Target, an XRE family transcriptional regulator from Enterobacterales: MEVFDFKKFWNGLTIKQREAFSQRTGYSQLYLSHQLRYAKRKPSLSKLNKLYDICIEFGADTTREQLINFFIR

Starting antibody Fv: VH: QVQLQQSGAELAKPGASVNLSCKASGYDLESLFIHWVKQRPGQGLEWIGYIVLFTGVTSYNQQFKDKATLTADKSSSTAYMQLSRLTYEDSSVYYCARFINYYGDDPNNRDVWGTGTTVTVSS VL: DVLMTQIPLSLPVSLGDQASISCRSSQNLQDLDGNNYLEWYLQKPGQSPKLLIYKASNRYSGVPDRFSGSGSGTDFTLKISRVEAEDLGVYYCFQRYNRLATFGSGTKLEIK

Predicted complex (target, then binder):
Amino acid sequence: MEVFDFKKFWNGLTIKQREAFSQRTGYSQLYLSHQLRYAKRKPSLSKLNKLYDICIEFGADTTREQLINFFIR
Amino acid sequence: QVQLQQSGAELAKPGASVNLSCKASGYDLESLFIHWVKQRPGQGLEWIGYIVLFTGVTSYNQQFKDKATLTADKSSSTAYMQLSRLTYEDSSVYYCARFINYYGDDPNNRDVWGTGTTVTVSS
Amino acid sequence: DVLMTQIPLSLPVSLGDQASISCRSSQNLQDLDGNNYLEWYLQKPGQSPKLLIYKASNRYSGVPDRFSGSGSGTDFTLKISRVEAEDLGVYYCFQRYNRLATFGSGTKLEIK
Repeated sequence: MEVFDFKKFWNGLTIKQREAFSQRTGYSQLYLSHQLRYAKRKPSLSKLNKLYDICIEFGADTTREQLINFFIR
Repeated sequence: QVQLQQSGAELAKPGASVNLSCKASGYDLESLFIHWVKQRPGQGLEWIGYIVLFTGVTSYNQQFKDKATLTADKSSSTAYMQLSRLTYEDSSVYYCARFINYYGDDPNNRDVWGTGTTVTVSS
Repeated sequence: DVLMTQIPLSLPVSLGDQASISCRSSQNLQDLDGNNYLEWYLQKPGQSPKLLIYKASNRYSGVPDRFSGSGSGTDFTLKISRVEAEDLGVYYCFQRYNRLATFGSGTKLEIK
């Protein structure tokens, strides 16, 4: 039912937060900004679980299921 | 290694507030979640909430959202919990803890608990 | 909120007995990778809780192999194959699947 708006979440991060988020996830800022923000690529299951933990660290209001739903078409 | 050092015992009157602290030392990471746990004498463990030390992001057990306020001072690596409008039922030991990260593989990824801070509410 | 039901509340044993403790979650604790966000803790008198099992079945470092965890989704079990005196105390299951966490009510393991 509910979908986490990862695009809105990413757009709301400051420049320094995006740098830290990129370092923590292992994705480049360009990949996050151009591919993941628009759900053009679906992370592997292992990476989705890590991505969830890091989203929570940066203030995302989401569940694991809601984050997955953002990447499912 | 991460160690969690908690502040000393507190004695307070009903209606007052107290502030508890939990200082992280050793390997101090940006991903450090500090959890708070209540235990009444002879009773079980109750999860209160967490704060992310570096970002200040919190999550609360609904039962405690009007009782506990979690804050952090990044520069001193210290998490704080304020307990407000104290009643006799707030008399407990309060632990801070860092739980293992299921996706972490560094040697400092350990389950760590403070020794607890006793709060006694007495008139 | 996720409810954690723990059975039994008290478990009297003789040293050398097998002990079994059950924990049931009101919600599925299994993530996309099949990991269960279920932990077991032991609290000995006067001490902070100590982690025994994480991910439902993984023994934490230094935990003897007489402790084993099993289960998936909503139903979980901790077993102690041969209880020793140092195993006495209160056992808690603990879930932290999403941003909210919950302890079970506890099981006191004691000598009968």

The site is mostly helical, taking in Arg24 and a stretch from Leu45 to Ile68, with a loop at Gly59 to Thr63. Binder residues carry H: for the heavy chain or L: for the light chain, numbered sequentially along each, and unprefixed residues are the target's. Each variant is made from the parent, the best design so far. Every structure, gain and loss described here is computed, not measured.

Is a variant with L:Asp31→Thr, L:Asp33→Tyr and L:Asn98→Leu likely to gain or lose affinity? L:Asp31 rests against Asn49, and L:Asp33 against Leu45 and Ser46. L:Asn98 touches Thr63 and hydrogen-bonds to Tyr52 and the Arg64 backbone.

Result: Likely to lose a great deal. No reliable binding arrangement emerges. Leucine cannot make asparagine's side-chain hydrogen bonds, but any of the edits could be responsible.

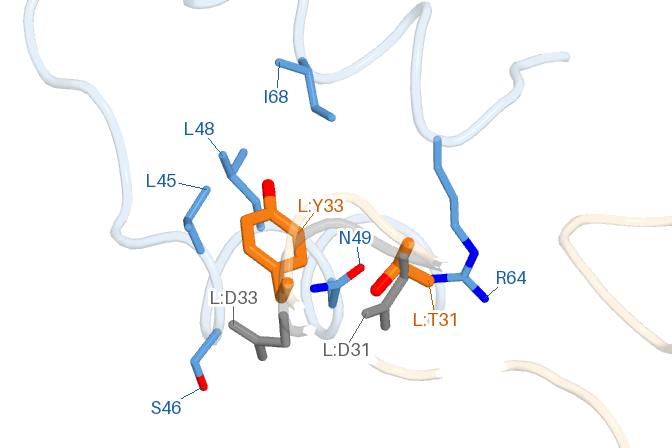
L:Asp33→Tyr and L:Asp31→Thr are overlaid on the parent's pose near Leu45, Ser46 and Asn49, with old side chains gray, new ones orange and target residues blue. These views use one predicted model apiece and draw its polar contacts as dashes; the description keeps to bonds found in a majority of the models.

Would you keep or drop L:Tyr37→Trp, L:Tyr97→Phe and L:Asn98→Tyr? L:Tyr37 lies against Arg64 and hydrogen-bonds to it. L:Tyr97 contacts and hydrogen-bonds to Arg64 and Glu65, while L:Asn98 links Tyr52 and Arg64.

Result: Drop them; predicted binding suffers badly. The complex cannot be modelled with confidence. Removing the original hydroxyls and amide while adding bulk may disrupt the polar network around Arg64.

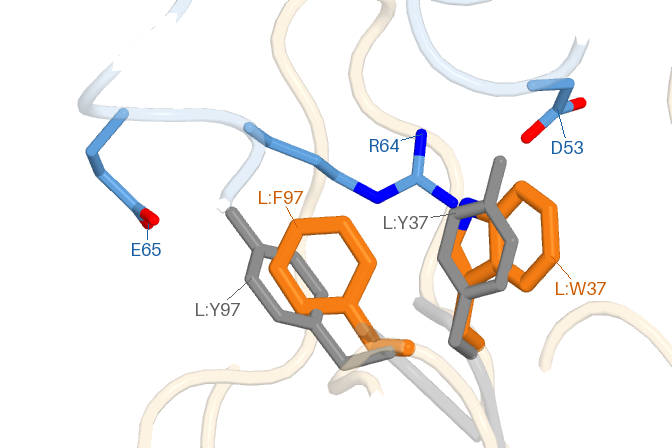
L:Tyr97→Phe and L:Tyr37→Trp are overlaid on the parent's pose near Arg64 and Glu65.

How do H:Glu30→Thr, H:Val57→Ala and L:Tyr37→Val change affinity? H:Glu30 grazes Ala20 and Arg24, H:Val57 in CDR-H2 sits against Gly59, and L:Tyr37 bonds to Arg64.

Result: They probably raise it, and this variant becomes the parent. H:Thr30 brushes Glu57, and H:Ala57 skims Ile56, Glu57 and Gly59. L:Val37 loses the hydrogen bond, but L:Asp31 now meets Arg64 and L:Leu32 meets Asn49. Smaller side chains may ease the fit, though no edit can be credited alone.

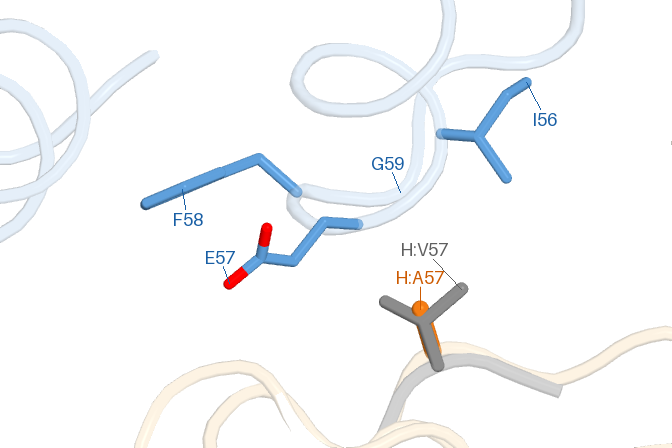
H:Val57→Ala is shown with Ile56, Glu57 and Gly59.

Does H:Ala57→Gly undermine what the parent does well? The alanine lightly touches Ile56, Glu57 and Gly59.

Result: Yes, predicted binding falls sharply. Glycine keeps only faint contact with Gly59, and a new bond from L:Asn98 to Glu65 does not compensate. The methyl group may fill a small space or steady the loop.

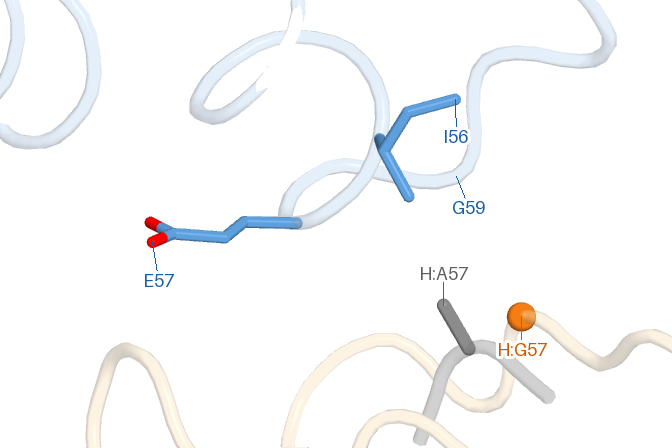
H:Ala57→Gly is shown with Ile56, Glu57 and Gly59.

Is L:Asn98→Val likely to gain or lose affinity? This CDR-L3 asparagine touches Thr63 and bonds to Tyr52 and the Arg64 backbone.

Result: Likely to lose heavily. No dependable pose is found. Valine is similar in size but branched and nonpolar, which suggests that the amide's hydrogen bonds help seat the binder.

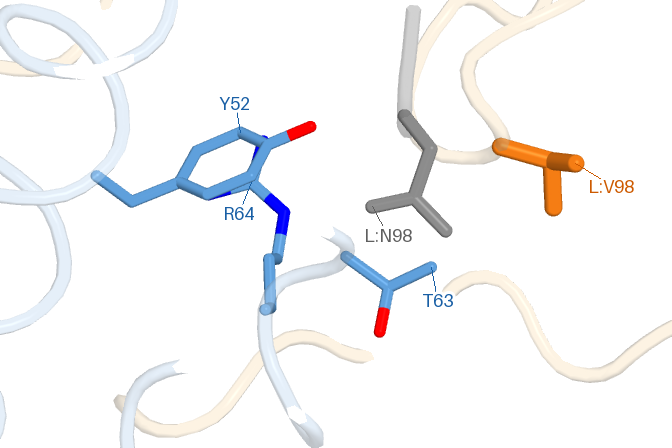
L:Asn98→Val is overlaid on the parent's pose beside Tyr52, Thr63 and Arg64.

Would you keep or drop H:Ser31→Asp, H:Tyr50→Ser, H:Ala57→Met and L:Asp33→Ser? H:Ser31 grazes Arg24 and Glu57, H:Tyr50 brushes Ile56, H:Ala57 skims Ile56, Glu57 and Gly59, and L:Asp33 rests on Ser46.

Result: Drop them; predicted binding is far weaker, and the binder's placement is uncertain. Methionine might crowd the target, or aspartate might repel Glu57, but the effects cannot be separated.

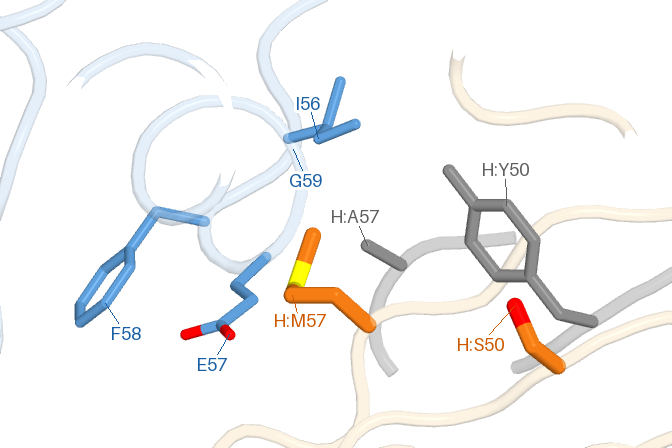
H:Ala57→Met and H:Tyr50→Ser are shown with Ile56, Glu57 and Gly59.

How does H:Ser31→Gly change affinity? This CDR-H1 serine makes only glancing contact with Arg24 and Glu57.

Result: It probably raises it, and the edit carries forward. Glycine grazes the same residues, so contacts do not explain the gain. Extra room or backbone freedom may help.

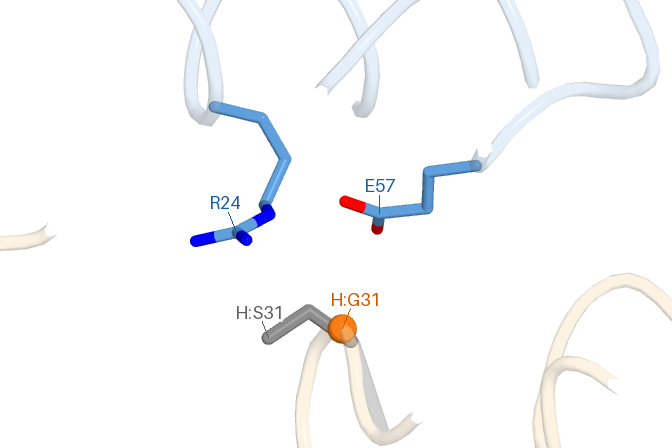
H:Ser31→Gly is shown with Arg24 and Glu57.

Do H:Thr30→Glu, H:Asp111→Ser and L:Val37→Tyr undermine the parent? Here H:Thr30 lies against Arg24, H:Asp111 has no persistent target contact, and L:Val37 just reaches Arg64.

Result: Yes, predicted binding weakens. H:Glu30 still meets Arg24, H:Ser111 stays clear, and L:Tyr37 regains its bond to Arg64. L:Leu32 and L:Asp33 pick up Leu45, while L:Leu32 leaves Leu48 and Asn49 and L:Asp31 leaves Arg64. A restored hydrogen bond evidently does not guarantee a gain.

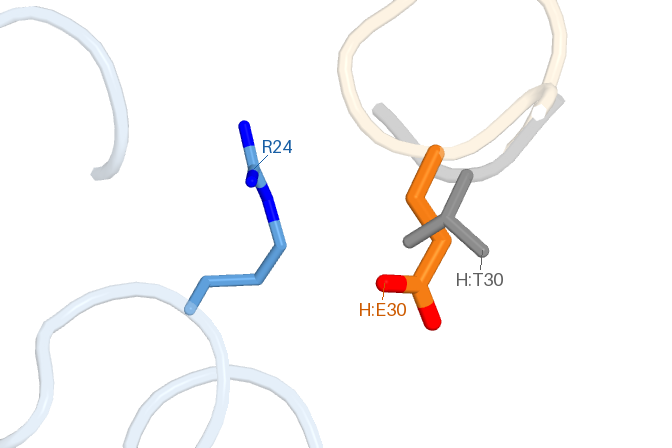
H:Thr30→Glu is shown with Arg24.

Is a variant with H:Phe33→Ile, H:Tyr103→Lys and L:Asp33→Leu likely to gain or lose affinity? H:Phe33 covers Ile56 and Glu57. H:Tyr103 in CDR-H3 lies along Asn49 and Lys50, bonding to Asn49, and L:Asp33 touches Ser46.

Result: Likely to lose a lot. H:Ile33 scarcely reaches the ring's former partners, and L:Leu33 meets Ser46 and Asn49. H:Lys103 forms a salt bridge with Glu57 but approaches the positive Arg24. Hydrogen bonds from H:Thr55 to Glu57 and L:Arg99 to Tyr52 vanish. Lost aromatic packing and charge repulsion plausibly outweigh the new bridge.

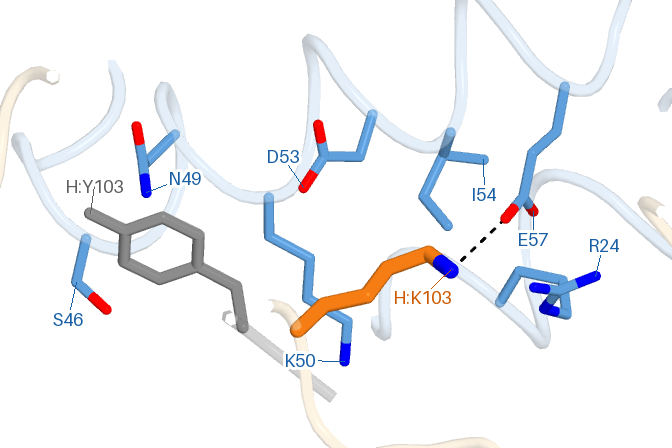
H:Tyr103→Lys is shown with Arg24, Asn49, Lys50 and Glu57.

Would you keep or drop H:Tyr103→Asp, L:Asp33→Ala, L:Tyr97→Phe and L:Asn98→His? H:Tyr103 holds Asn49 and Lys50, L:Asp33 touches Ser46, L:Tyr97 bonds to Arg64 and Glu65, and L:Asn98 to Tyr52 and Arg64.

Result: Drop them; modelled binding suffers. H:Asp103 only brushes Lys50, and L:Ala33 meets Asn49. L:Phe97 keeps Arg64 but, lacking a hydroxyl, loses Glu65. L:His98 makes no lasting contact, and L:Arg99 loosens its hold on Tyr52 and Asp61. The thinner hydrogen-bond network is a likely cause.

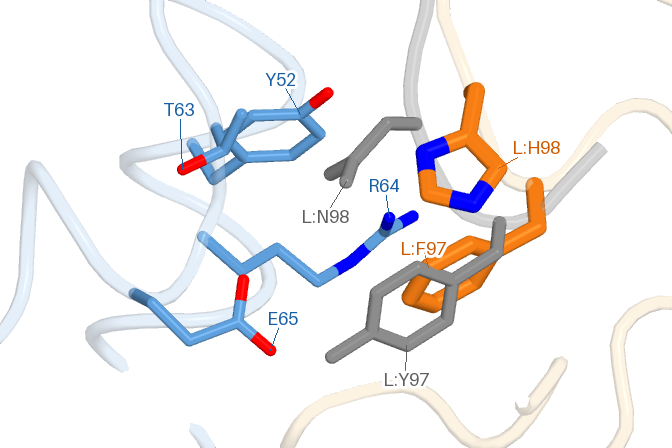
L:Tyr97→Phe and L:Asn98→His are shown with Tyr52, Thr63, Arg64 and Glu65.

How does L:Arg99→Leu change affinity? The arginine lies against Ile56, forms a salt bridge with Asp61, and bonds to Tyr52 through its backbone.

Result: It probably lowers it greatly. Leucine contacts Tyr52 and Ile56, and the L:Asn98 backbone takes over the Tyr52 bond, but nothing replaces the salt bridge. Asp61 appears to need a positive partner.

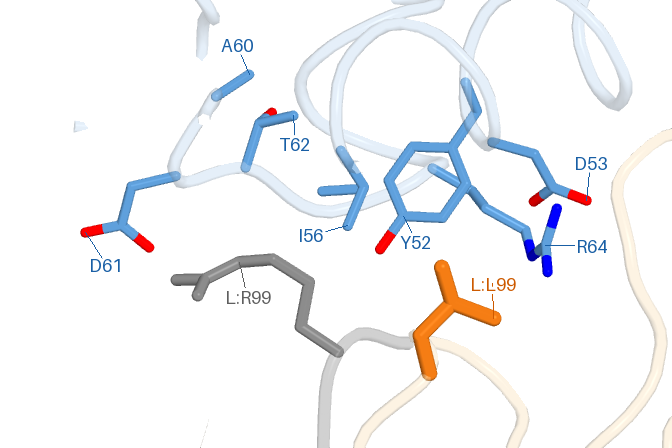
L:Arg99→Leu is shown with Tyr52, Ile56 and Asp61.

Do H:Gly31→Glu, H:Asn108→Asp and L:Tyr97→Leu undermine the parent? H:Gly31 skims Arg24 and Glu57, H:Asn108 has no stable target contact, and L:Tyr97 engages Arg64 and Glu65.

Result: Yes, expected affinity falls. H:Glu31 settles against Arg24, and H:Asp108 stays clear. L:Leu97 retains only the backbone bond to Arg64, so losing the ring and hydroxyl may contribute.

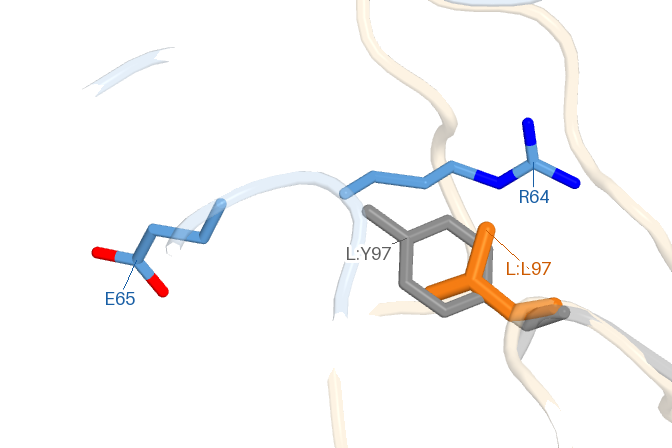
L:Tyr97→Leu is shown with Arg64 and Glu65.

Is a variant with L:Asp33→Ala, L:Arg96→Phe, L:Tyr97→Arg and L:Arg99→Lys likely to gain or lose affinity? L:Asp33 touches Ser46, L:Arg96 grazes Arg64, L:Tyr97 engages Arg64 and Glu65, and L:Arg99 pairs with Asp61.

Result: Likely to lose. L:Arg97 forms a salt bridge with Glu65, and L:Lys99 keeps the one with Asp61. L:Ala33 and L:Phe96 make only faint contacts. The cause is unclear, but matching charges is not enough here.

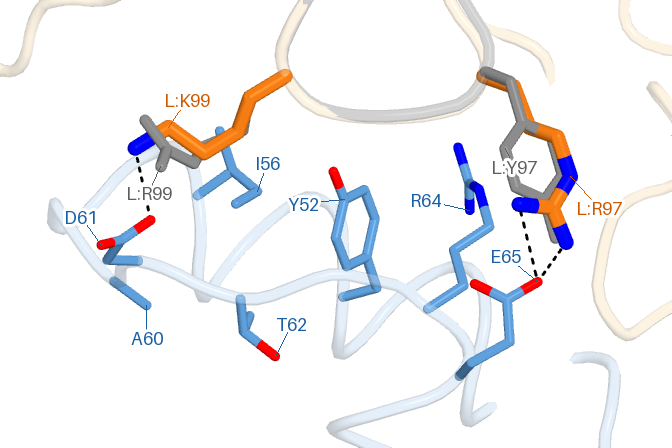
L:Arg99→Lys and L:Tyr97→Arg are shown with Asp61, Arg64 and Glu65.

Would you keep or drop H:Gly31→Glu on its own? The glycine sits lightly against Arg24 and Glu57.

Result: Drop it; predicted binding suffers severely. Glutamate contacts Arg24 and H:Asp105 gains a salt bridge with Lys50, but L:Leu32 leaves Ile68 and L:Arg99 loses its Tyr52 bond. A long acidic side chain near Glu57 may shift the whole binder. The contacts do not explain why the earlier combination containing this edit lost less.

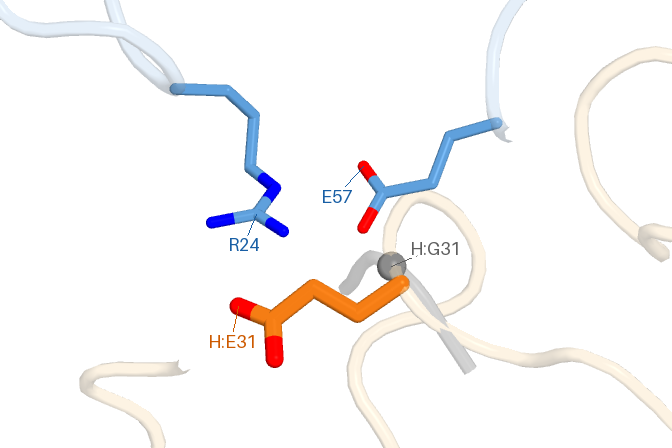
H:Gly31→Glu is shown with Arg24 and Glu57.

How do H:Asn101→Gln, H:Arg110→Glu, H:Asp111→Ser and L:Val37→Tyr change affinity? In CDR-H3, H:Asn101 brushes Asp53, while H:Arg110 and H:Asp111 make no regular target contact. L:Val37 grazes Arg64.

Result: They probably raise it, and all carry forward. L:Tyr37 lies against Arg64 and bonds to it, L:Leu32 and L:Asp33 regain Leu45, and the new heavy-chain residues stay clear of the target. H:Asp111→Ser and L:Val37→Tyr earlier lost ground alongside H:Thr30→Glu, with the same light-chain shifts. Keeping H:Thr30, or indirect effects of H:Gln101 and H:Glu110, may therefore make the difference.

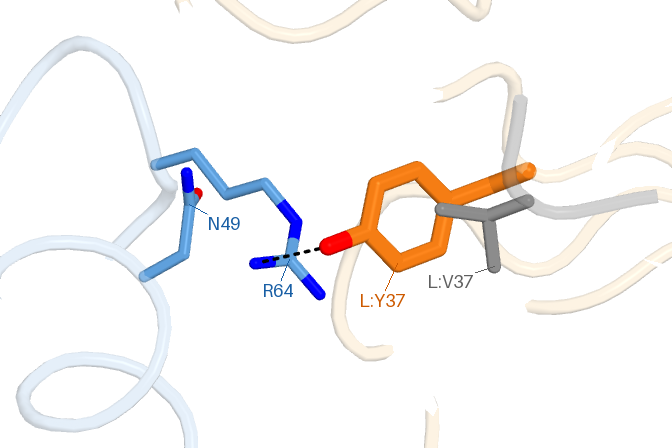
L:Val37→Tyr is shown with Asn49 and Arg64.

Do H:Tyr103→His, L:Tyr37→Leu, L:Tyr97→Asp and L:Asn98→Val undermine the parent? H:Tyr103 spans Ser46, Asn49 and Lys50. The other residues all hydrogen-bond to Arg64, with L:Tyr97 also holding Glu65 and L:Asn98 holding Tyr52.

Result: Yes, computed binding weakens. H:His103 keeps the Asn49 bond and L:Asp97 forms a salt bridge with Arg64, but L:Leu37 hardly reaches it. L:Val98 touches Tyr52, Asp53 and Ile56 without hydrogen bonds, and H:Phe33 leaves Ile56. The new contacts seem not to replace the polar network.

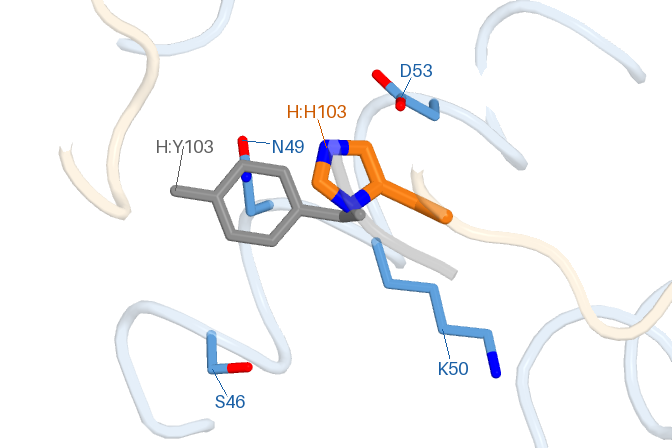
H:Tyr103→His is shown with Ser46, Asn49, Lys50 and Asp53.

The best design overall is the variant that introduced H:Gln101, predicted to bind far better than the start: VH: QVQLQQSGAELAKPGASVNLSCKASGYDLTGLFIHWVKQRPGQGLEWIGYIVLFTGATSYNQQFKDKATLTADKSSSTAYMQLSRLTYEDSSVYYCARFIQYYGDDPNNESVWGTGTTVTVSS VL: DVLMTQIPLSLPVSLGDQASISCRSSQNLQDLDGNNYLEWYLQKPGQSPKLLIYKASNRYSGVPDRFSGSGSGTDFTLKISRVEAEDLGVYYCFQRYNRLATFGSGTKLEIK

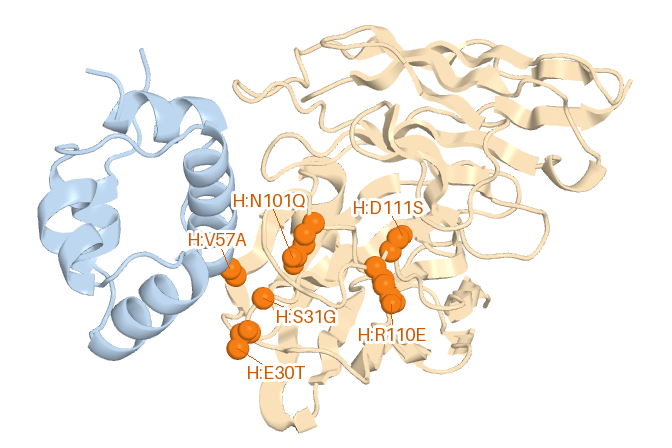
The final complex is shown with the target pale blue, the binder pale orange and side chains that differ from the start as orange spheres.

This design carries H:Thr30, H:Gly31, H:Ala57, H:Gln101, H:Glu110 and H:Ser111, with the original light chain.

The predictions favor a polar core in CDR-L3: an amide at L:98 for Tyr52 and the Arg64 backbone, and a positive side chain at L:99 for Asp61. Tyrosine at L:97 suits Arg64 and Glu65, though it was only replaced alongside other edits. The same caveat applies to H:Phe33 over Ile56 and Glu57, and to H:Tyr103 along Asn49 and Lys50. L:Leu32 covers Leu45 and Ile68, and H:Thr55 bonds to the Glu57 backbone. L:Tyr37 adds a bond to Arg64, although valine also appears in an improved design.

Near Glu57, the predictions favor small residues: glycine at H:31 and alanine at H:57. They argue against glutamate at H:31, glycine at H:57, nonpolar replacements at L:98 or L:99, and trading the interface tyrosines for charged residues merely to gain a salt bridge.